Side-chain changes in a minibinder against a BFN domain-containing protein

The target is a BFN domain-containing protein from unclassified Candidatus Omnitrophota.

Target sequence, possibly one domain of the protein: MKLTKIYSLIFIPPLAQYVVTLEEADGSRLIPIWIGISEGASIAMVLEGEKFKRPLTHDLTVNLIKALGGSLEKIIISDLKENAYYATLILKQGERSLEIDSRPSDAIALAVRTGAPIFVEEKVLALCPVINKPISEDEVKNFEKEIENLRPEDFFKKLDESPPQEGLE

Starting binder sequence: RRLRFSDDDDDDATLYLIKDGRTREIEVSINFDRLRESAEAAGVDNVDAFIVYVVVPLILASQ

Predicted complex (target, then binder):
């Protein structure tokens, strides 16, 4: 799995979506993760520094973890299947380690509140589109031209592959 | 800065980039309905992912 950090959050009203871009530790690639409006807004509030109101559900969740003597060690973007991302929370309570299934949006919302590191599994990197950095104006023009000629099979190679279901029963 | 990806001025949209503790408005000239229709006609399995792959690099390059 690869260590990442949040590079940006983008709201795209015509799609009714937020997109979180995660930056790989070496800074070479961005991983776009599309998330819902409500969860994206929760992340946006933290990134914009808004905290003047009552605690949100994600703030309450952090407080509950702490009240039970736990901490969020890390989150992992663990799978992408059927157009849905999956995440895992790794909690520590003393010497105990707990794994909890989560939506990536909720996991990221907790990570930004706690400072927990964000990891992405290799199988997710193989399935999702990635964006190489840097992006220049010349690259944008070339990309626009390529889009006019883009063939679905080139794009499908990353979307049509399903990860092996070896962990599922 | 204004990004153009369409011949039709009626396709203007405002997108929001949140980075470095700031929110920036980015106006784009993209016909999202036409882009979705093109992806659907090409048989793209995940239309929203395709549109994200197209749009996100353009937004990030516009800074």
């Amino acid at each position: 799995m690869k260590l990442t950090k949040i590079y940006s959050l983008i709201f795209i009203p015509p799609l009714a979506q937020y997109v979180v871009t995660l930056e790989e530790a070496d800074g070479s690639r961005l991983i776009p993760i599309w998330i819902g409006i409500s969860e994206g807004a929760s992340i946006a509030m933290v990134l914009e520094g808004e905290k003047f109101k009552r605690p949100l559900t994600h703030d309450l969740t952090v407080n509950l973890i702490k009240a039970l003597g736990g901490s969020l060690e890390k989150i992992i973007i663990s799978d992408l299947k059927e157009n849905a991302y999956y995440a895992t929370l790794i909690l520590k309570q003393g010497e105990r380690s707990l794994e909890i299934d989560s939506r990536p949006s909720d996991a990221i919302a907790l990570a930004v509140r706690t400072g927990a590191p964000i990891f992405v599994e290799e199988k997710v990197l193989a399935l999702c589109p990635v964006i190489n950095k840097p992006i220049s104006e010349d690259e944008v023009k070339n990309f626009e031209k390529e889009i006019e000629n883009l063939r679905p099979e080139d794009f499908f190679k990353k979307l049509d592959e399903s990860p092996p279901q070896e962990g599922l029963e | 800065r204004r990004l153009r990806f369409s011949d039709d001025d009626d396709d203007d949209a405002t997108l929001y980039l949140i980075k470095d503790g700031r929110t920036r408005e980015i106006e784009v000239s993209i016909n999202f309905d036409r882009l979705r229709e093109s992806a659907e006609a090409a048989g793209v399995d995940n239309v929203d992912a395709f549109i994200v792959y197209v749009v996100v690099p353009l937004i990030l390059a516009s800074q």

Every structure and effect on binding described here comes from computational prediction of the complex, with nothing measured.

1. The first candidate changes binder alanine 13 to valine and aspartate 45 to tyrosine. The original residues only graze target Pro14 and Asn83, respectively. The pair underperforms the starting design in silico. Val13 now rests against target Pro14, but Tyr45 finds no stable partner, and binder Phe32 loses target Ile12 and Leu15. That lost hydrophobic packing may outweigh the gains, and the starting design remains the running best.

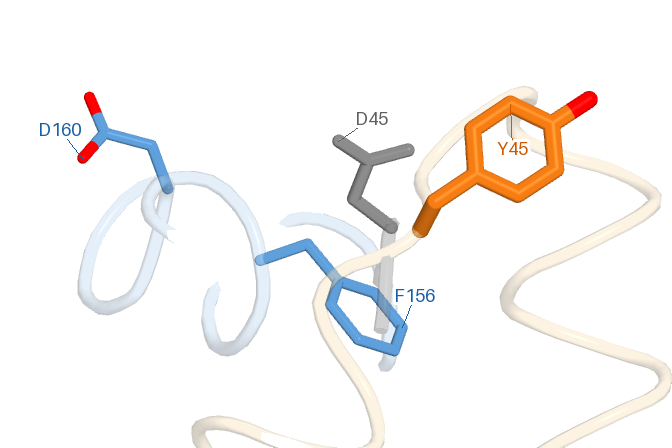
Aspartate 45 to tyrosine, with the old side chain in gray, the new one in orange, and target Phe156 and Asp160 in blue. In every panel, a dashed line is a polar contact in that particular model; only those that persist from model to model count as bonds in the text.

2. Here the binder substitutions are arginine 4 to tyrosine and valine 56 to phenylalanine. Arg4 has no lasting target contact, while Val56, in the second helix, sits against target Ile10 and Val19. The modelled interface deteriorates sharply, and the binder cannot be placed reliably. An aromatic ring may be too large for the valine's space, though its effect is not isolated.

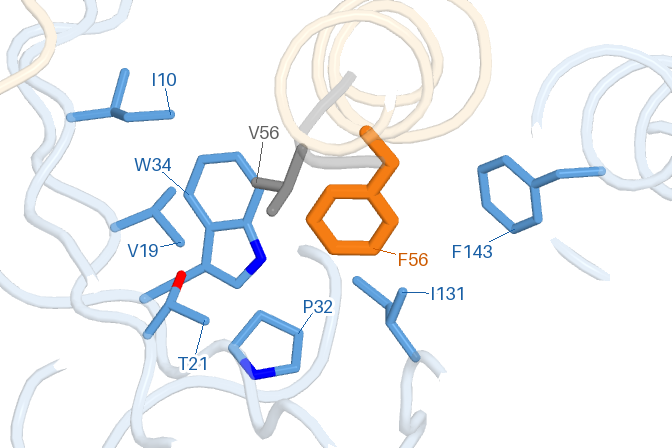
Valine 56 to phenylalanine, with target residues including Ile10, Val19 and Trp34.

3. This candidate takes binder arginine 4 to histidine and arginine 36 to leucine. Of the two, only Arg36, in the first helix, brushes the target, at Leu15. The combination is computed to be strongly unfavorable. Neither new residue holds a contact, yet the binder shifts and its Tyr53 leaves target Phe155. Contacts at the substituted sites do not explain so large an effect.

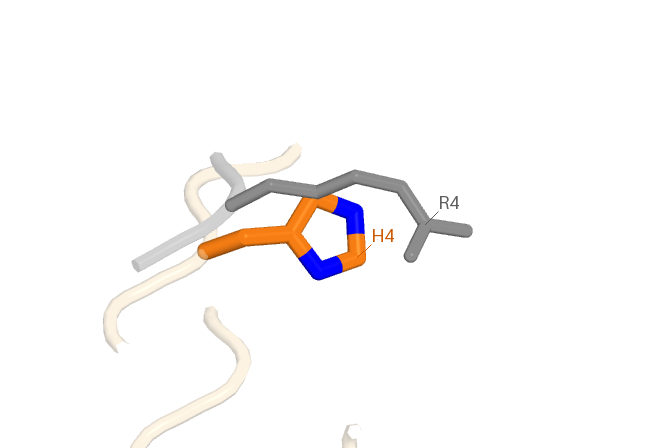
Arginine 4 to histidine, with the old binder overlaid on the new pose and no target residue near enough to draw.

4. Next come binder leucine 15 to arginine and tyrosine 53 to phenylalanine. Leu15, in the second strand, covers target Ile12, and Tyr53, in the second helix, meets target Pro129 and Phe155. The modelled interaction gets much weaker, leaving no trustworthy arrangement of the complex. A charge beside a hydrophobic patch is a plausible cause, but losing the tyrosine hydroxyl may also matter.

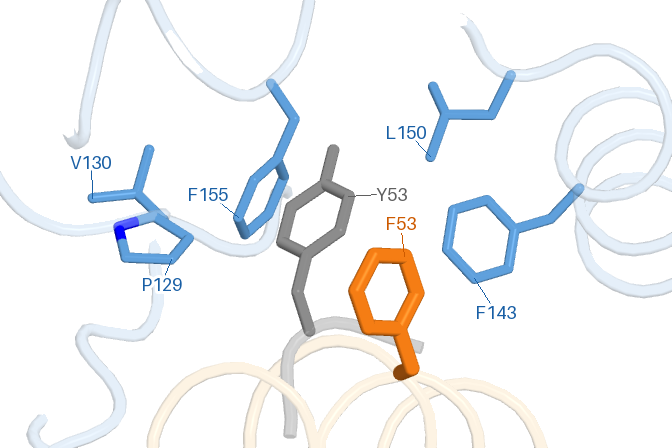
Tyrosine 53 to phenylalanine, overlaid on the earlier pose, with target Pro129, Phe143 and Phe155.

5. The binder's second helix receives phenylalanine 50 to tyrosine and leucine 60 to arginine. Phe50 lies against target Phe155, and Leu60 against target Tyr7 and Ile10. These substitutions are predicted to diminish binding greatly. The binder moves, bringing Tyr50 to target Phe156 and Arg60 to target Leu30 and Lys133, while its Val52 loses target Trp34. Both changes add polarity to a hydrophobic face, which may explain the displacement.

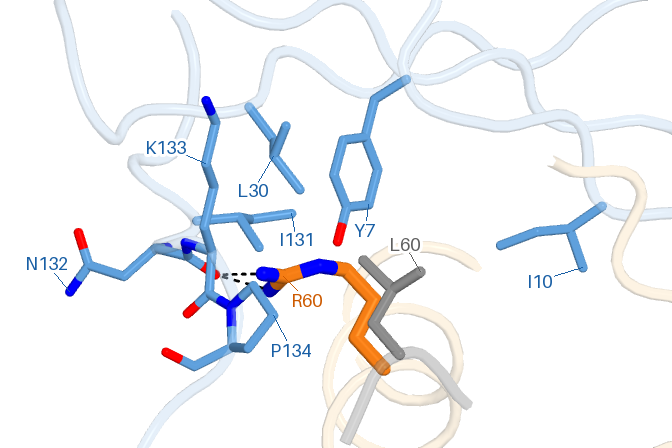
Leucine 60 to arginine, with target Tyr7, Ile10, Leu30 and Lys133.

6. Binder alanine 13 to glutamate is paired with isoleucine 18 to alanine. Ala13 skims target Pro14, whereas Ile18 forms a backbone hydrogen bond with target Leu9 and nestles among target Leu9, Leu47 and Glu48. The candidate underperforms by a wide margin in silico, and its position on the target is uncertain. Alanine probably removes packing that supports the strand pairing, although the new charge could contribute.

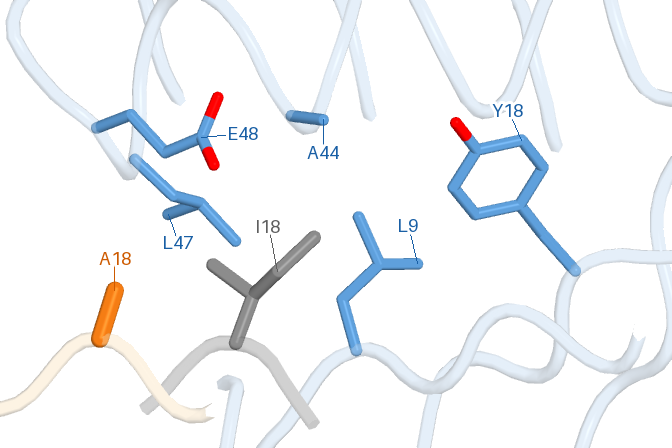
Isoleucine 18 to alanine, overlaid on the earlier pose, with target Leu9, Leu47 and Glu48.

7. The substitutions are binder arginine 1 to tyrosine and leucine 15 to glycine. Arg1 makes a salt bridge with target Glu137, and Leu15 contacts target Ile12. The result is computed to be highly unfavorable. Tyr1 only grazes target Val140 and Glu144, Gly15 scarcely reaches target Phe11 and Pro13, and binder Tyr16 loses target Pro13. The missing salt bridge and a more flexible, poorly packed strand are both likely costs.

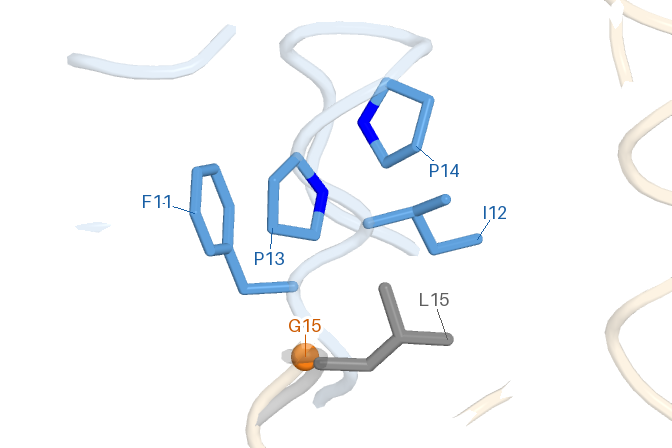
Leucine 15 to glycine, with target Phe11, Ile12, Pro13 and Pro14.

8. This candidate changes binder aspartate 45 to leucine and isoleucine 59 to phenylalanine. Asp45, in a loop, lightly touches target Asn83, and Ile59 leans on target Ile10. The modelled interface deteriorates severely, with no dependable placement from which to read contacts. As in candidate 2, a ring may crowd target Ile10, but the loop substitution cannot be excluded.

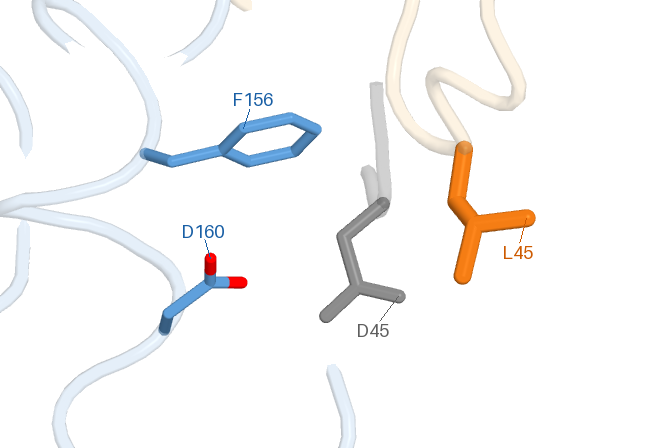
Aspartate 45 to leucine, overlaid on the earlier pose, with target Phe156 and Asp160.

9. Aspartate 48 to glutamine and alanine 61 to leucine alter opposite ends of the binder's second helix. Asp48 hydrogen-bonds to target Gln17, and Ala61 touches target Ile135. The modelled interface improves, and both substitutions enter the running best. Gln48 keeps the hydrogen bond and adds packing against target Trp34, while Leu61 meets target Pro134. Binder Ile51 trades target Leu15 for Trp34, and binder Leu35 and Ser38 gain target Phe156. The longer side chains seem to extend the buried surface, though neither can be credited alone.

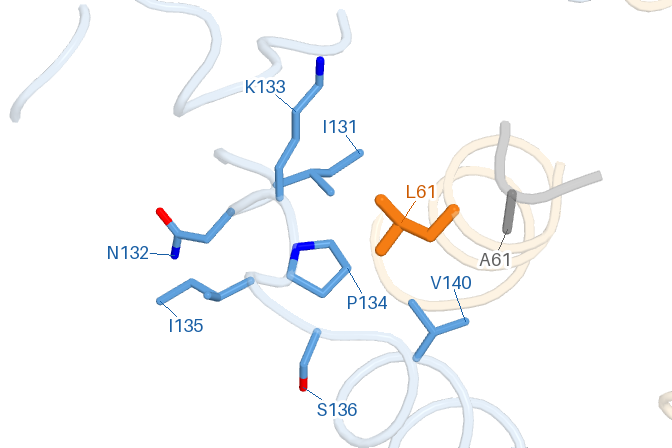
Alanine 61 to leucine, with target Pro134, Ile135 and Val140.

10. On this new background come binder phenylalanine 32 to aspartate and leucine 60 to isoleucine. Phe32, in the first helix, covers target Ile12, Pro14 and Leu15, while Leu60 contacts target Tyr7, Ile10 and Thr21. The modelled interaction gets far weaker. Asp32 holds no contact, and Ile60 touches target Tyr7 and Leu30. A small charged group is probably a poor cover for the hydrophobic patch, and isoleucine's different branching may add to the cost.

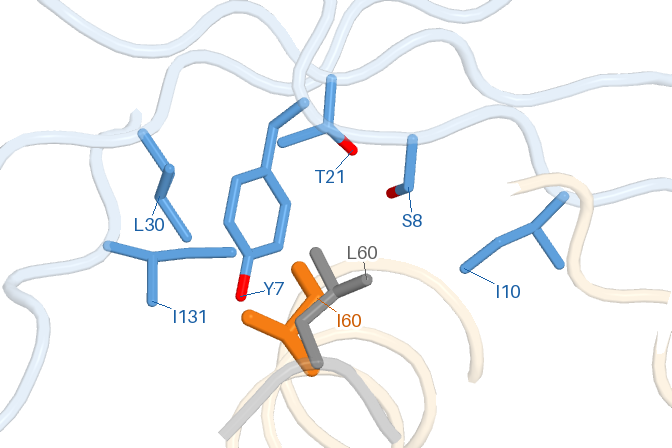
Leucine 60 to isoleucine, with target Tyr7, Ile10, Thr21 and Leu30.

11. Binder serine 38 to lysine accompanies leucine 60 to phenylalanine. Ser38 sits against target Pro152, Glu153 and Phe156, and Leu60 against target Tyr7, Ile10 and Thr21. The pair is predicted to diminish binding. Phe60 keeps the leucine's partners and adds target Ser8 and Leu30, but Lys38 retains only target Pro152, and binder Leu35 and Ala39 lose target Phe156. Broader contact at one site apparently fails to repay looser packing along the first helix.

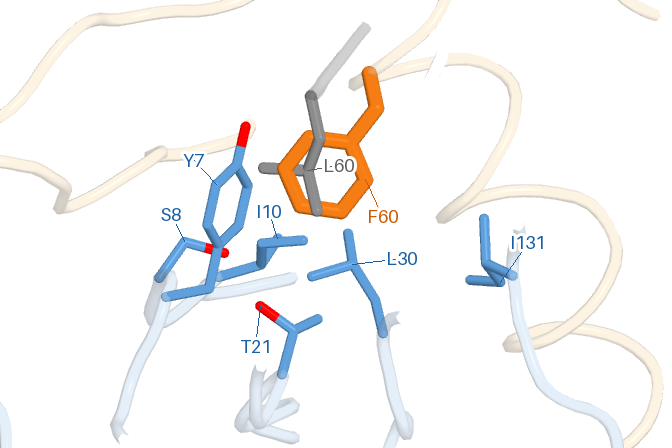
Leucine 60 to phenylalanine, with target Tyr7, Ser8, Ile10, Thr21 and Leu30.

12. Now the binder changes are glutamine 48 to lysine and isoleucine 59 to leucine. Gln48 hydrogen-bonds to target Gln17 and lies on Trp34, and Ile59 contacts target Ile10. The candidate performs about as well as the running best in silico and is not carried forward. Both new residues keep the same partners. Lysine presumably supplies a similar long stem and polar tip, while leucine preserves the hydrophobic volume.

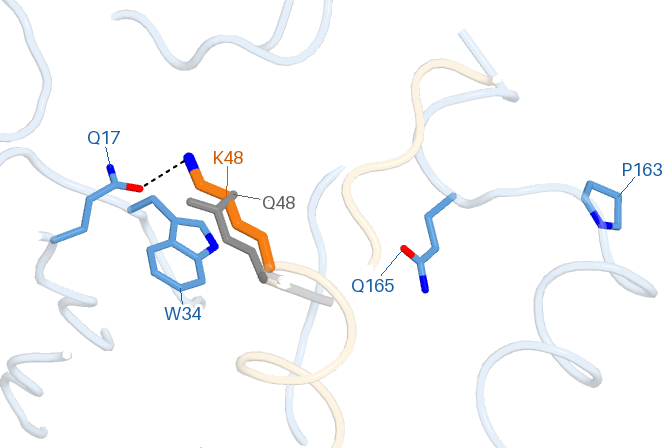
Glutamine 48 to lysine, with target Gln17, Trp34, Pro163 and Gln165.

13. The binder's second strand receives alanine 13 to glutamine and leucine 15 to phenylalanine. Ala13 has only glancing contact with target Pro14, and Leu15 rests on target Ile12. This candidate outperforms the running best in silico and replaces it. Gln13 settles against target Pro14, and Phe15 spans target Ile12 and Pro14. Fuller coverage of this nonpolar patch is the likely benefit. Val13 also reaches that proline in candidate 1, however, so the contact alone guarantees no gain.

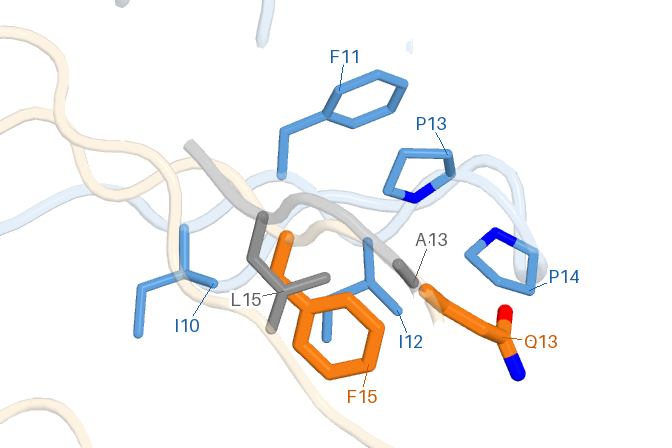
Leucine 15 to phenylalanine and alanine 13 to glutamine, with target Ile10 through Pro14.

14. This candidate combines binder phenylalanine 5 to methionine with alanine 42 to methionine. Phe5 skims target Ile147, Leu150 and Pro152, and Ala42, in the first helix, abuts target Phe156. The change is computed to be very unfavorable. Met5 contacts target Ile147 and Met42 reaches target Pro152 and Phe155, but the binder shifts, and its Gln13 and Phe15 both lose target Pro14. Extra bulk at position 42 may push the binder out of register.

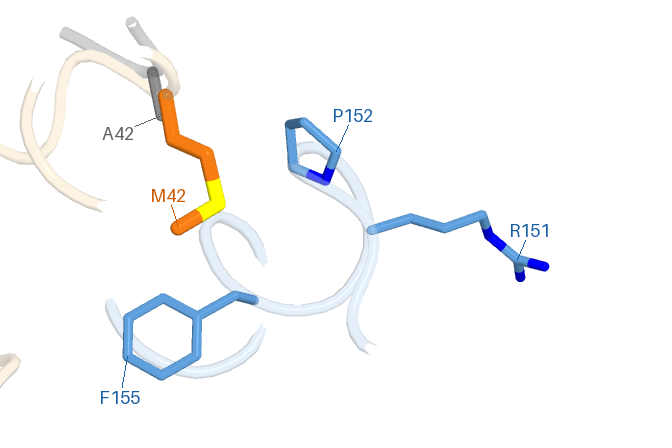
Alanine 42 to methionine, with the old binder overlaid on the new pose beside target Arg151, Pro152 and Phe155.

15. Binder glutamine 48 to aspartate is tried with proline 57 to leucine. In the running best, Gln48 rests on target Trp34, and Pro57 on target Ile131 and Phe143. A large drop in binding is predicted. Asp48 hardly reaches the tryptophan, Leu57 keeps the proline's partners, and binder Leu35 loses target Pro152 and Phe156. Poorer packing by the short aspartate would agree with candidates 9 and 12, though replacing proline could also reshape the helix.

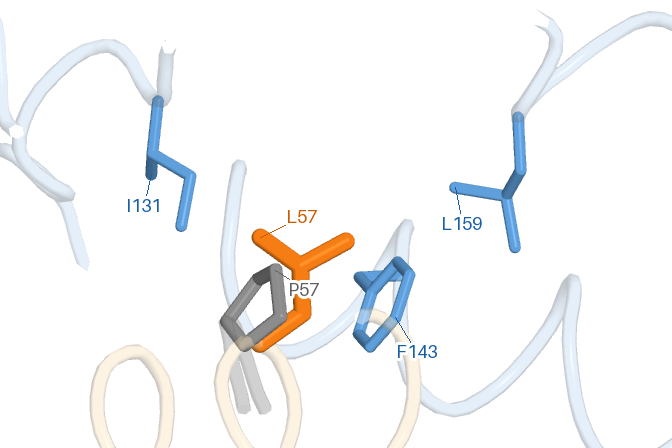
Proline 57 to leucine, with target Ile131, Phe143 and Leu159.

16. The binder substitutions here are isoleucine 18 to asparagine and phenylalanine 50 to methionine. Ile18 touches target Leu9 and Leu47, and Phe50 sits among target Pro152, Phe155 and Phe156. The modelled interaction becomes much weaker. Asn18 keeps the backbone hydrogen bond to target Leu9 and the contact with Leu47, but no longer packs against Leu9. Met50 meets target Ile147 and Phe155. Reduced hydrophobic packing at either site could account for the loss.

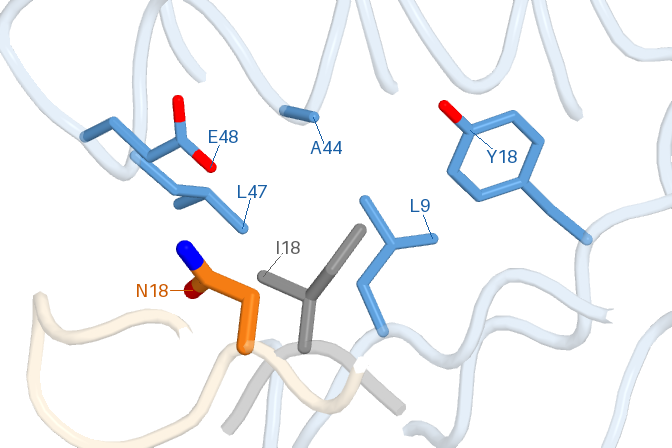
Isoleucine 18 to asparagine, with target Leu9, Tyr18, Ala44, Leu47 and Glu48.

The overall best is candidate 13, which carries alanine 13 to glutamine, leucine 15 to phenylalanine, aspartate 48 to glutamine and alanine 61 to leucine. It far outperforms the starting design in silico, and its interface is predicted with confidence.

Its sequence is: RRLRFSDDDDDDQTFYLIKDGRTREIEVSINFDRLRESAEAAGVDNVQAFIVYVVVPLILLSQ

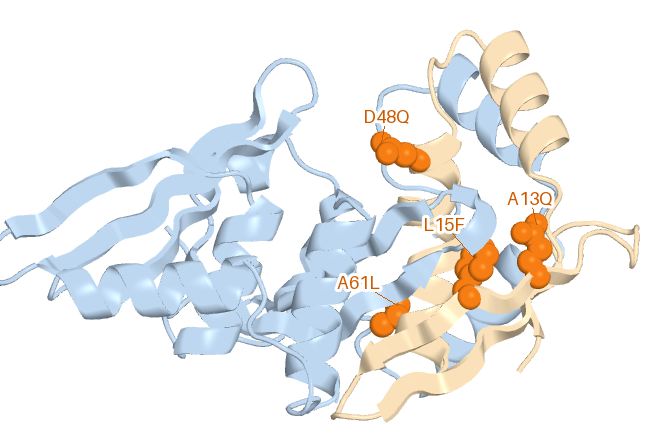
The whole final complex, with the target in pale blue, the binder in pale orange, and side chains that differ from the start as orange spheres.

Against this target, the predictions favor a paired strand supported by broad hydrophobic packing. Binder Tyr16 and Ile18 make backbone hydrogen bonds with target Phe11 and Leu9. Around them, the preferred binder has a branched hydrophobic residue at 18, and covers the target's Ile12 to Leu15 stretch with aromatic rings at 15 and 32 and glutamine at 13.

In the binder's helices, the models favor a long side chain with a polar tip at 48 beside target Trp34, aromatic residues at 50 and 53 against target Phe155, and small residues at 38 and 42 near target Glu153 and Phe156. Aliphatic side chains at 56, 59 and 60 suit target Ile10, while binder Pro57 meets target Ile131 and Phe143, and binder Leu61 reaches target Pro134.

The predictions argue against charged or truncated side chains at the hydrophobic contacts, aromatic rings on the helix face around target Ile10, and added bulk at binder positions 38 and 42. Because every candidate changes two residues at once, each single-position preference remains an inference.